Client: This site mixes acidic and basic side chains with patches of hydrophobic surface. How does an antibody cover it without stranding a charge? The target is an OB-fold domain-containing protein from Mesorhizobium.

Target sequence: MQWVECSGNGRIYSYSVTRRGDPYAIAFVTLDEGPKMMTNIVDCPVDKIAIDQQVSVVFRDLEGVPTPMFRPSAAL

Starting antibody Fv: VH: EVQLQQSGAELVRPGALVKLSCKASGFTSTNYRIHWVKQRPEQGLEWIGRIVMSSGNTIYDPKFQGKASITADTSSNTAYLQLSSLTSEDTAVYYCARSELFGLTTAMLYWGQGTSVTVSS VL: DIQMTQSPASLSVSVGETVTITCRASENIDFLRAWYQQKQGKSPQLLVYAADNLADGVPSRFSGSGSGTQYSLKINSLQSEDFGNYYCQHEGSSGIWTFGGGTKLEIK

Co-folded model of the target and the binder:
Amino acid sequence: MQWVECSGNGRIYSYSVTRRGDPYAIAFVTLDEGPKMMTNIVDCPVDKIAIDQQVSVVFRDLEGVPTPMFRPSAAL
Amino acid sequence: EVQLQQSGAELVRPGALVKLSCKASGFTSTNYRIHWVKQRPEQGLEWIGRIVMSSGNTIYDPKFQGKASITADTSSNTAYLQLSSLTSEDTAVYYCARSELFGLTTAMLYWGQGTSVTVSS
Amino acid sequence: DIQMTQSPASLSVSVGETVTITCRASENIDFLRAWYQQKQGKSPQLLVYAADNLADGVPSRFSGSGSGTQYSLKINSLQSEDFGNYYCQHEGSSGIWTFGGGTKLEIK
Repeated sequence: MQWVECSGNGRIYSYSVTRRGDPYAIAFVTLDEGPKMMTNIVDCPVDKIAIDQQVSVVFRDLEGVPTPMFRPSAAL
Repeated sequence: EVQLQQSGAELVRPGALVKLSCKASGFTSTNYRIHWVKQRPEQGLEWIGRIVMSSGNTIYDPKFQGKASITADTSSNTAYLQLSSLTSEDTAVYYCARSELFGLTTAMLYWGQGTSVTVSS
Repeated sequence: DIQMTQSPASLSVSVGETVTITCRASENIDFLRAWYQQKQGKSPQLLVYAADNLADGVPSRFSGSGSGTQYSLKINSLQSEDFGNYYCQHEGSSGIWTFGGGTKLEIK
């Protein structure tokens, strides 16, 4: 699957929070299209992350390369 | 707690070169970016560019291409801003600021105290 | 890249009033990256990130909202410590960060 062929939306399957320094989360996200990917949950309070939460892709500059990460989808 | 300590004020002549420093402390990771931000007297904020500390990778606003050069020394957790061919337009306060590669990636949570650069003719 | 137009440029209000500062993107964006407050003679400080998340320690009287090209920072029940300058910030697809022009919030 290529990124141009998917919505960029999914749900958190599982996650782990690292709390050294500023907290961040590593997660498996199940894309709406079916595949799972390992990624980061970014740009939200780590205490609000939950399994099955809806998330959307955001590309972040990692070492000069746009890298897909996920943030909570906008609320209704 | 992360702190950013910037070098002291600079009074320089037109045409000269200046190198400002920004030292990060209070953490155990190098997964962050240092941004440089210019603020002329009574003016708003202008983003100059940023460096990824671990890789040395840089991005600049085109407005500062050829004016600014951002470097880093990861062994000392210090980033540098070099400004060349100084003119009165370069008189400003220069801030360094930090964003994370993971977690809070969209914003600059930690800011240095600013370094005043005055270019006198 | 994407330009951010901030309004109003200045605003004179009394303690206890509610104010709204807007930031307009030159094209639709996914979300506004941040709002900063800068008090006289001080460094900027993060208020809101990723459109609507308050940074730690920011009072709940601050809130961010918006979508598409229009984003707002709202301050309910202004306090004396809220006067100063406010800036929005975005990041374009090229990785270039852009500030809005700023809003000066003054006591009436």

Consultant: That is a question of both shape and chemistry. Every structure here is computed, and every verdict on binding comes from a predicted score for the interface, not a measurement. Numbering runs sequentially along each chain. HC and LC mark the antibody's heavy and light chains; unprefixed residues are the target's. Each mutant is compared with the baseline, the best design so far.

Client: What does HC T28V do?

Consultant: HC Thr28, in CDR-H1, has no steady target contact. The mutant scores about level with the baseline, which stays. Valine finds no partner either, so the lost hydroxyl probably matters little.

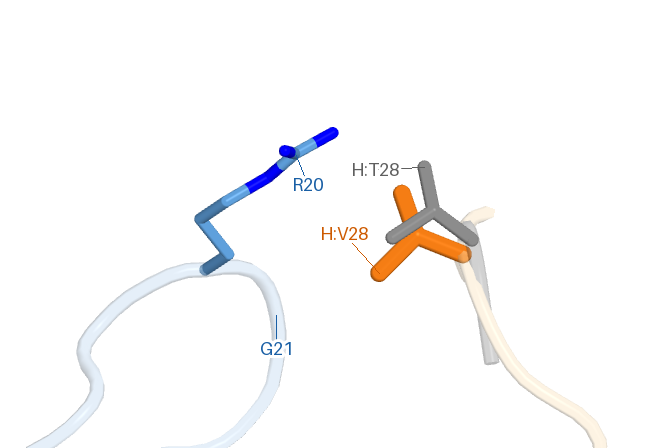
HC T28V near Arg20 and Gly21, with the old side chain gray, the new one orange and target residues blue. Only one of the repeated predictions is pictured each time, with dashes for its possible hydrogen bonds; the description keeps to bonds found in a majority of the models.

Client: And HC S55R?

Consultant: HC Ser55, in CDR-H2, rests against Glu63. Arginine scores below the baseline and is dropped. No reliable pose emerges; despite the complementary charge, the side chain may be too long for this spot.

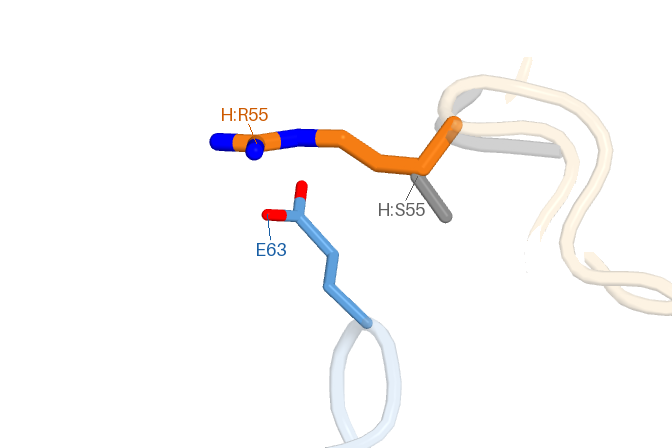
HC S55R beside Glu63, overlaid on the earlier design's pose.

Client: What about LC R33L?

Consultant: LC Arg33, in CDR-L1, sits near another positive charge, Arg60. This mutant scores below the baseline, so arginine stays. Its placement is uncertain, leaving the cause unclear, but removing an apparent repulsion is no guarantee of improvement.

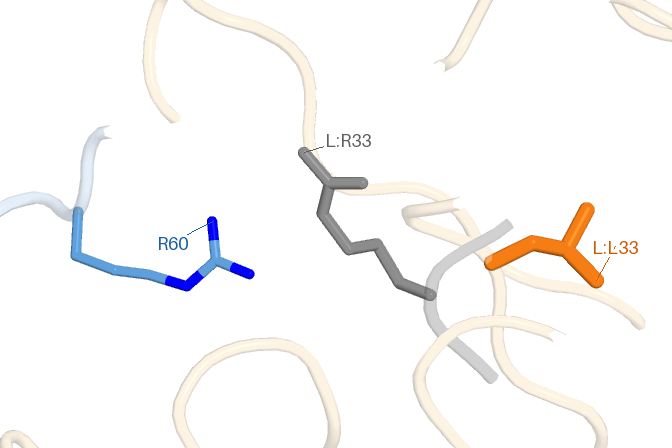
LC R33L beside Arg60, overlaid on the earlier design's pose.

Client: How does HC T28A fare?

Consultant: It shortens the same threonine, which has no lasting partner. The score is essentially unchanged, and the edit is left out. Alanine, like valine, makes no steady contact, suggesting this position lies outside the working interface.

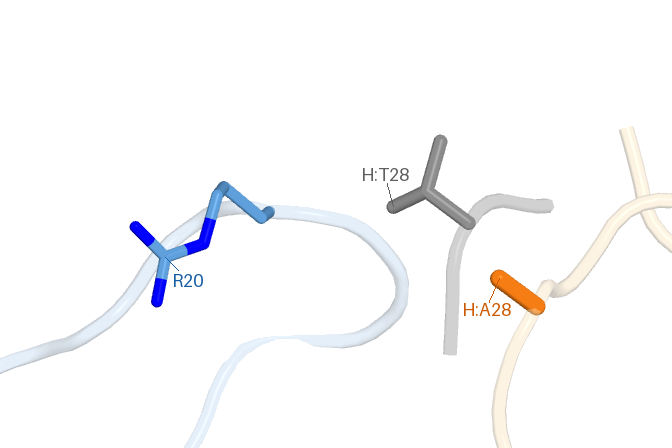
HC T28A near Arg20.

Client: What happens with HC F102I?

Consultant: HC Phe102, in CDR-H3, packs against Tyr24, Asn40, Leu62 and Met69. Isoleucine scores above the baseline and is carried forward. It keeps all those partners except Tyr24. HC Leu104 gains a backbone hydrogen bond with Pro23, and HC Ser55 and HC Asn57 gain hydrogen bonds to Glu63, though HC Thr105 loses its Val42 contact and backbone bond to Asp43. A smaller hydrophobe may let the loops settle better.

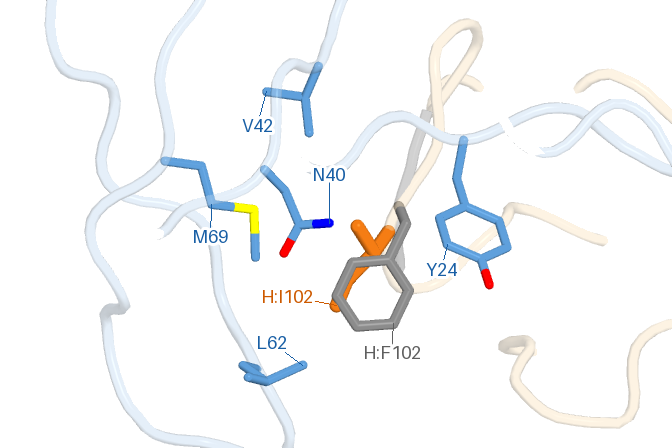
HC F102I with Tyr24, Asn40, Val42, Leu62 and Met69.

Client: And HC S54D together with LC F31Y?

Consultant: HC Ser54 grazes Glu63, while LC Phe31, in CDR-L1, now lies against Asp43, Val58 and Arg71. The pair scores above the baseline, and both edits stay. HC Asp54 has no steady contact. LC Tyr31 preserves the ring's packing and adds hydrogen bonds to Asp43 and Arg60, while HC Thr106 gains a backbone bond to Asp43. The hydroxyl can both donate and accept, which suits those opposite charges, but this mutant cannot separate the edits.

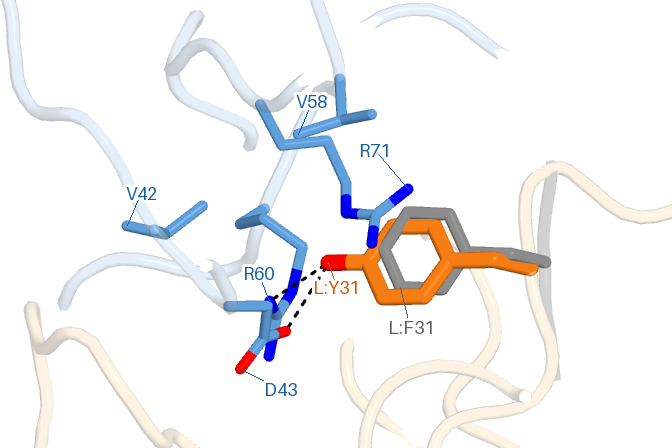
LC F31Y with Val42, Asp43, Val58, Arg60 and Arg71.

Client: What does HC T105N change?

Consultant: HC Thr105, in CDR-H3, by now only brushes Asp43. With asparagine the design scores above the baseline and replaces it. The contact remains marginal; elsewhere LC Asp30 meets Val58 and LC Tyr49 eases off Asp43. These shifts don't clearly explain the gain.

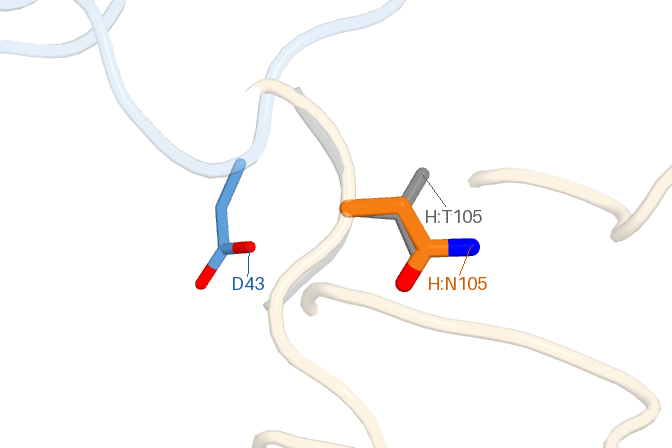
HC T105N beside Asp43.

Client: How about HC T106S with LC Y31F?

Consultant: Both HC Thr106 and LC Tyr31 pack on Asp43 and hydrogen-bond to it and Arg60; the ring also touches Val58 and Arg71. This mutant scores far below the baseline and is discarded. Serine keeps the Asp43 bonds, but neither new residue packs there or bonds to Arg60. Weakening that network from both sides probably accounts for the drop.

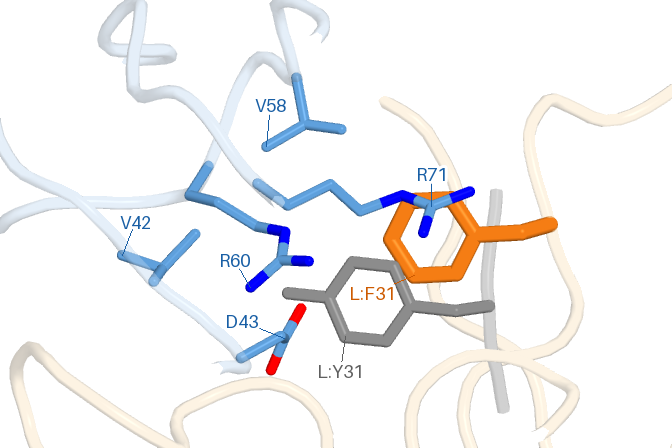
LC Y31F, from the double mutant, with Asp43, Val58, Arg60 and Arg71.

Client: And LC Y31F alone?

Consultant: That removes just the hydroxyl bonded to Asp43 and Arg60. It scores below the baseline, so tyrosine remains. Phenylalanine keeps the packing without those bonds, which supports a real contribution from the hydroxyl. The double mutant's steeper fall suggests HC Thr106 matters too.

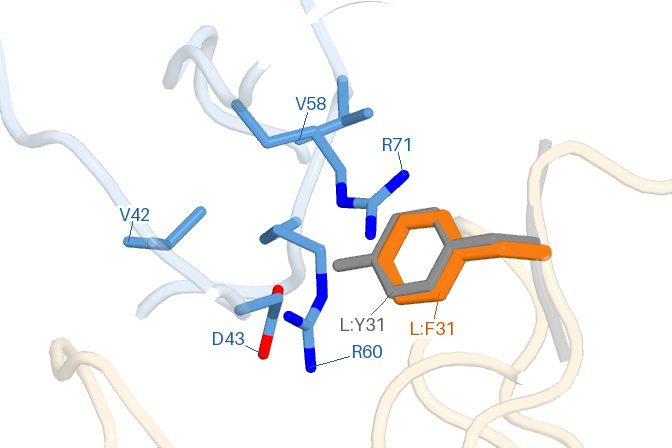
LC Y31F alone, with Asp43, Val58, Arg60 and Arg71.

Client: What comes of LC Y49V?

Consultant: LC Tyr49, a framework residue, skims Asp43, Cys44 and Pro45. The mutant roughly ties the baseline and is not adopted. Valine packs on Asp43 as LC Ala50 loses that contact, perhaps an even trade.

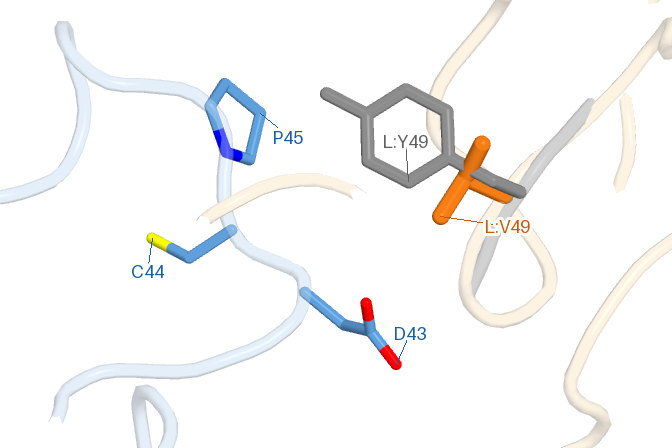
LC Y49V with Asp43, Cys44 and Pro45.

Client: And HC I59S?

Consultant: HC Ile59, in CDR-H2, lightly touches Asp61 and Gly64. Serine scores on a par with it, so the baseline holds. The position loses its contacts while LC Ser93 meets Pro66; such glancing touches seem dispensable.

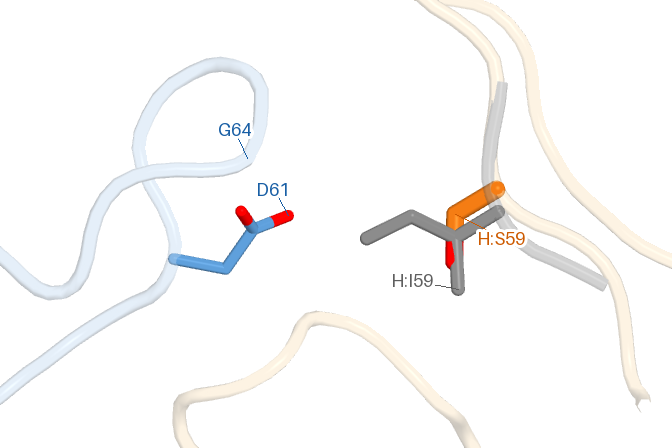
HC I59S near Asp61 and Gly64.

Client: What about LC G95A?

Consultant: LC Gly95, in CDR-L3, just reaches Asp61. Again the score hardly moves, and glycine stays. Alanine packs against Asp61, so a methyl apparently fits without adding much.

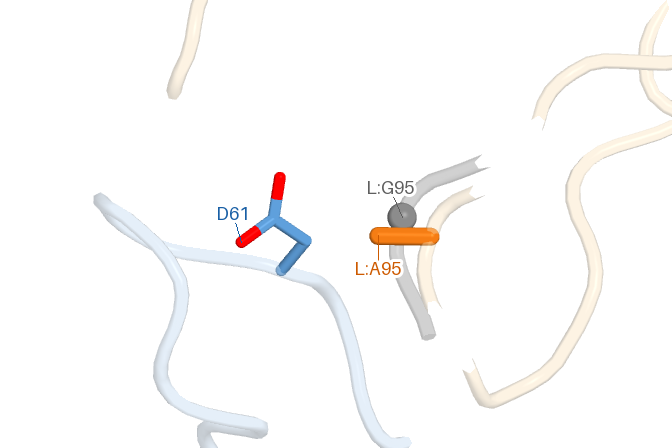
LC G95A beside Asp61.

Client: How do HC R50P and HC I102E do together?

Consultant: HC Arg50, in CDR-H2, forms a salt bridge with Asp61, and HC Ile102 packs on Asn40, Leu62 and Met69. They score far below the baseline, and neither is kept. The pose shifts and proline has no steady partner. Glutamate hydrogen-bonds to Asn40 and touches Met69 but loses Leu62. Either the broken bridge or a charge on a largely hydrophobic patch could be responsible.

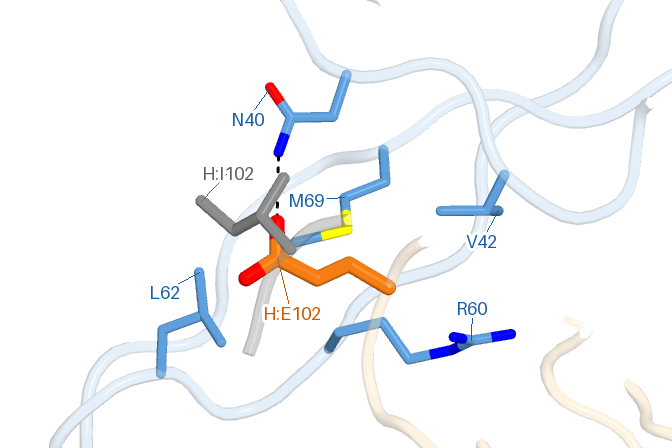
HC I102E with Asn40, Val42, Arg60, Leu62 and Met69.

Client: And HC R33P with HC V52G?

Consultant: HC Arg33, in CDR-H1, hydrogen-bonds to the Asp61 backbone near Arg60, and HC Val52 leans on Glu63. The result scores far below the baseline, which stands. No dependable pose is predicted. Proline cannot donate that bond and glycine has no side chain to pack, but either might also distort its loop.

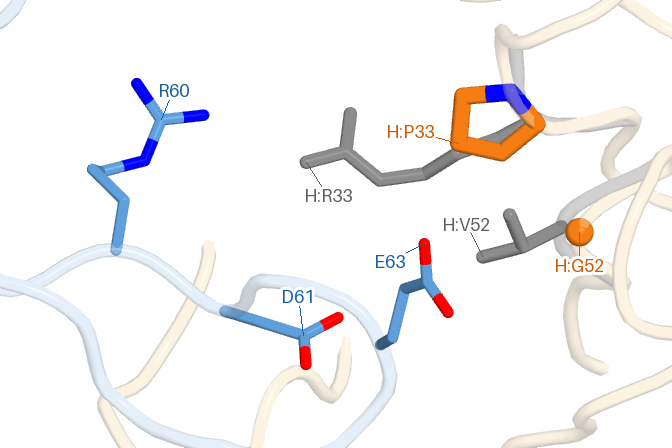
HC R33P and HC V52G near Arg60, Asp61 and Glu63, overlaid on the earlier design's pose.

Client: What does LC Y31R do?

Consultant: It replaces the tyrosine that bonds to Asp43 and Arg60 and packs on Val58 and Arg71. Arginine scores far below the baseline and is rejected. It lies against the like-charged Arg71 and bonds to the Pro72 backbone, while HC Gly103 and HC Thr106 lose their backbone bonds to Asp43. New salt bridges, LC Asp30 to Arg71 and LC Arg33 to Asp43, apparently cannot replace that network.

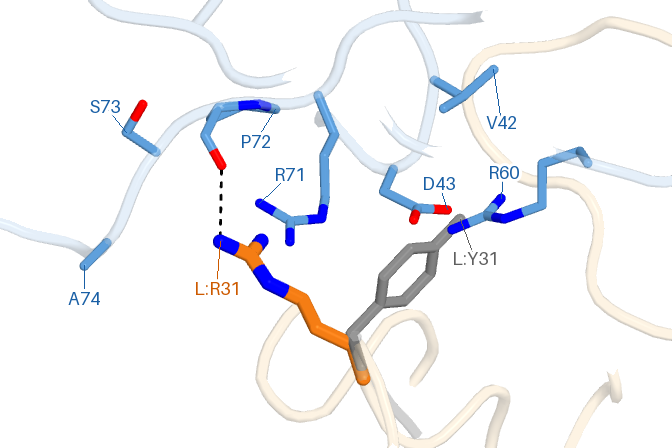
LC Y31R with Asp43, Arg60, Arg71 and Pro72.

Client: And HC L109K?

Consultant: HC Leu109, in CDR-H3, makes no consistent target contact. Lysine scores above the baseline and is carried forward. It forms a salt bridge with Asp22, the likely source of the gain, and may also offset the nearby negative charge of HC Glu100.

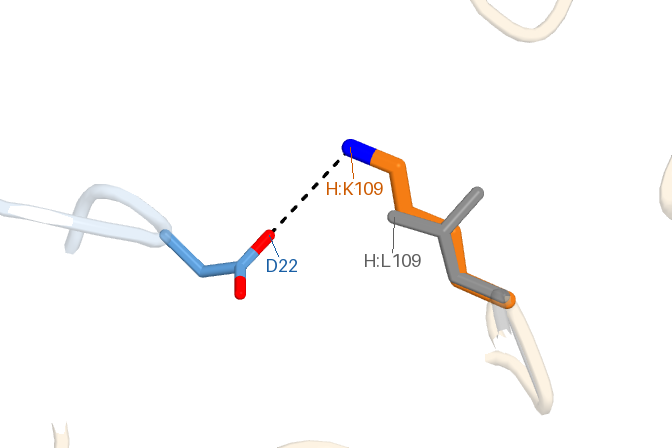
HC L109K beside Asp22.

Client: What about HC S55F?

Consultant: HC Ser55 now hydrogen-bonds to Glu63. The mutant scores far below the baseline, so serine stays. Phenylalanine only packs on Glu63, HC Val52 and HC Asn57 lose contacts there, and HC Arg33 loses its bond to Asp61. Together with the arginine result, this suggests bulk is poorly tolerated.

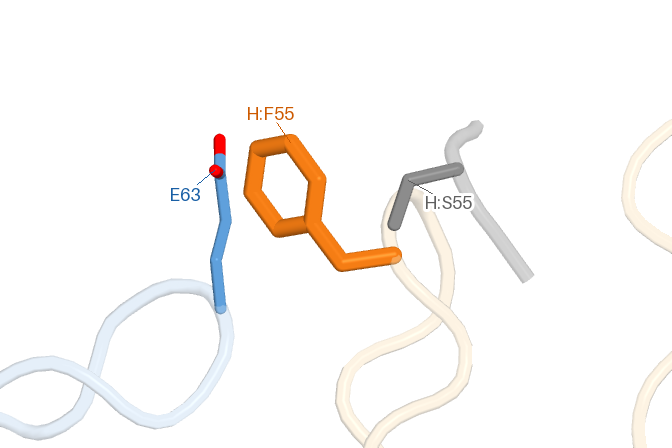
HC S55F beside Glu63.

Client: And HC G103M with LC G95L?

Consultant: HC Gly103 shares a backbone hydrogen bond with Asp43, while LC Gly95 grazes Asp61. This pair scores far below the baseline and is set aside. Methionine packs on Asp22, Pro23 and Tyr24, and leucine on Asp61, Gly64 and Pro66. However, the backbone bond disappears, as do HC Ile102's contact with Leu62 and LC Tyr31's bond to Arg60. Added bulk probably displaces these anchors, though neither edit can be singled out.

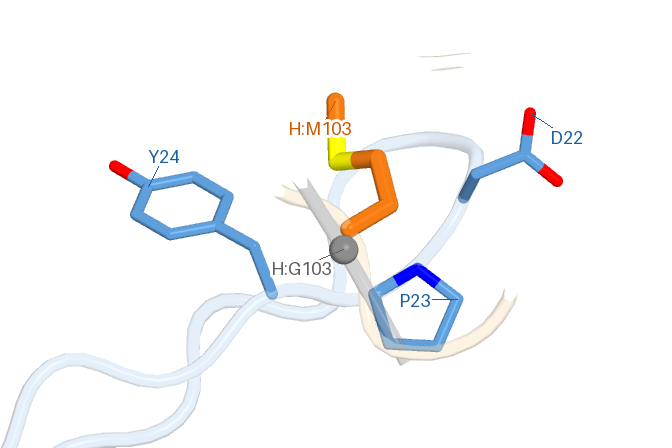
HC G103M with Asp22, Pro23 and Tyr24.

Client: Which design is best overall?

Consultant: The one combining HC S54D, HC F102I, HC T105N, HC L109K and LC F31Y. It scores far above the start, with a confidently predicted interface.

Final sequences: VH: EVQLQQSGAELVRPGALVKLSCKASGFTSTNYRIHWVKQRPEQGLEWIGRIVMDSGNTIYDPKFQGKASITADTSSNTAYLQLSSLTSEDTAVYYCARSELIGLNTAMKYWGQGTSVTVSS VL: DIQMTQSPASLSVSVGETVTITCRASENIDYLRAWYQQKQGKSPQLLVYAADNLADGVPSRFSGSGSGTQYSLKINSLQSEDFGNYYCQHEGSSGIWTFGGGTKLEIK

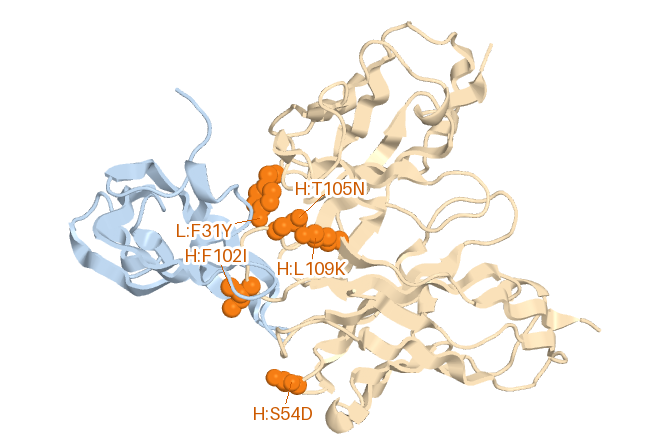
The final complex, with the target pale blue, the binder pale orange and side chains that differ from the start as orange spheres.

Client: So what does this target want from a binder?

Consultant: The predictions favor neutral hydrogen-bonding groups at Asp43 and Arg60, supplied by LC Tyr31 and HC Thr106, with LC Glu91 forming a salt bridge to Arg60. HC Gly103 and HC Leu104 add backbone bonds, and the leucine packs on Pro23, Tyr24, Val46 and Ile49. The Leu62 and Met69 patch suits a compact hydrophobe like HC Ile102. Positive partners suit Asp22 and Asp61: HC Lys109 and HC Arg50, with HC Arg33 holding the Asp61 backbone. At Glu63, a small polar residue like HC Ser55 is preferred.

They disfavor bulk at HC 55, phenylalanine or arginine at LC 31, and leucine in place of LC Arg33. On the weaker evidence of paired edits, avoid prolines at the HC arginines, a charge at HC 102, trimming HC Val52 or HC Thr106, and large replacements for HC Gly103 and LC Gly95.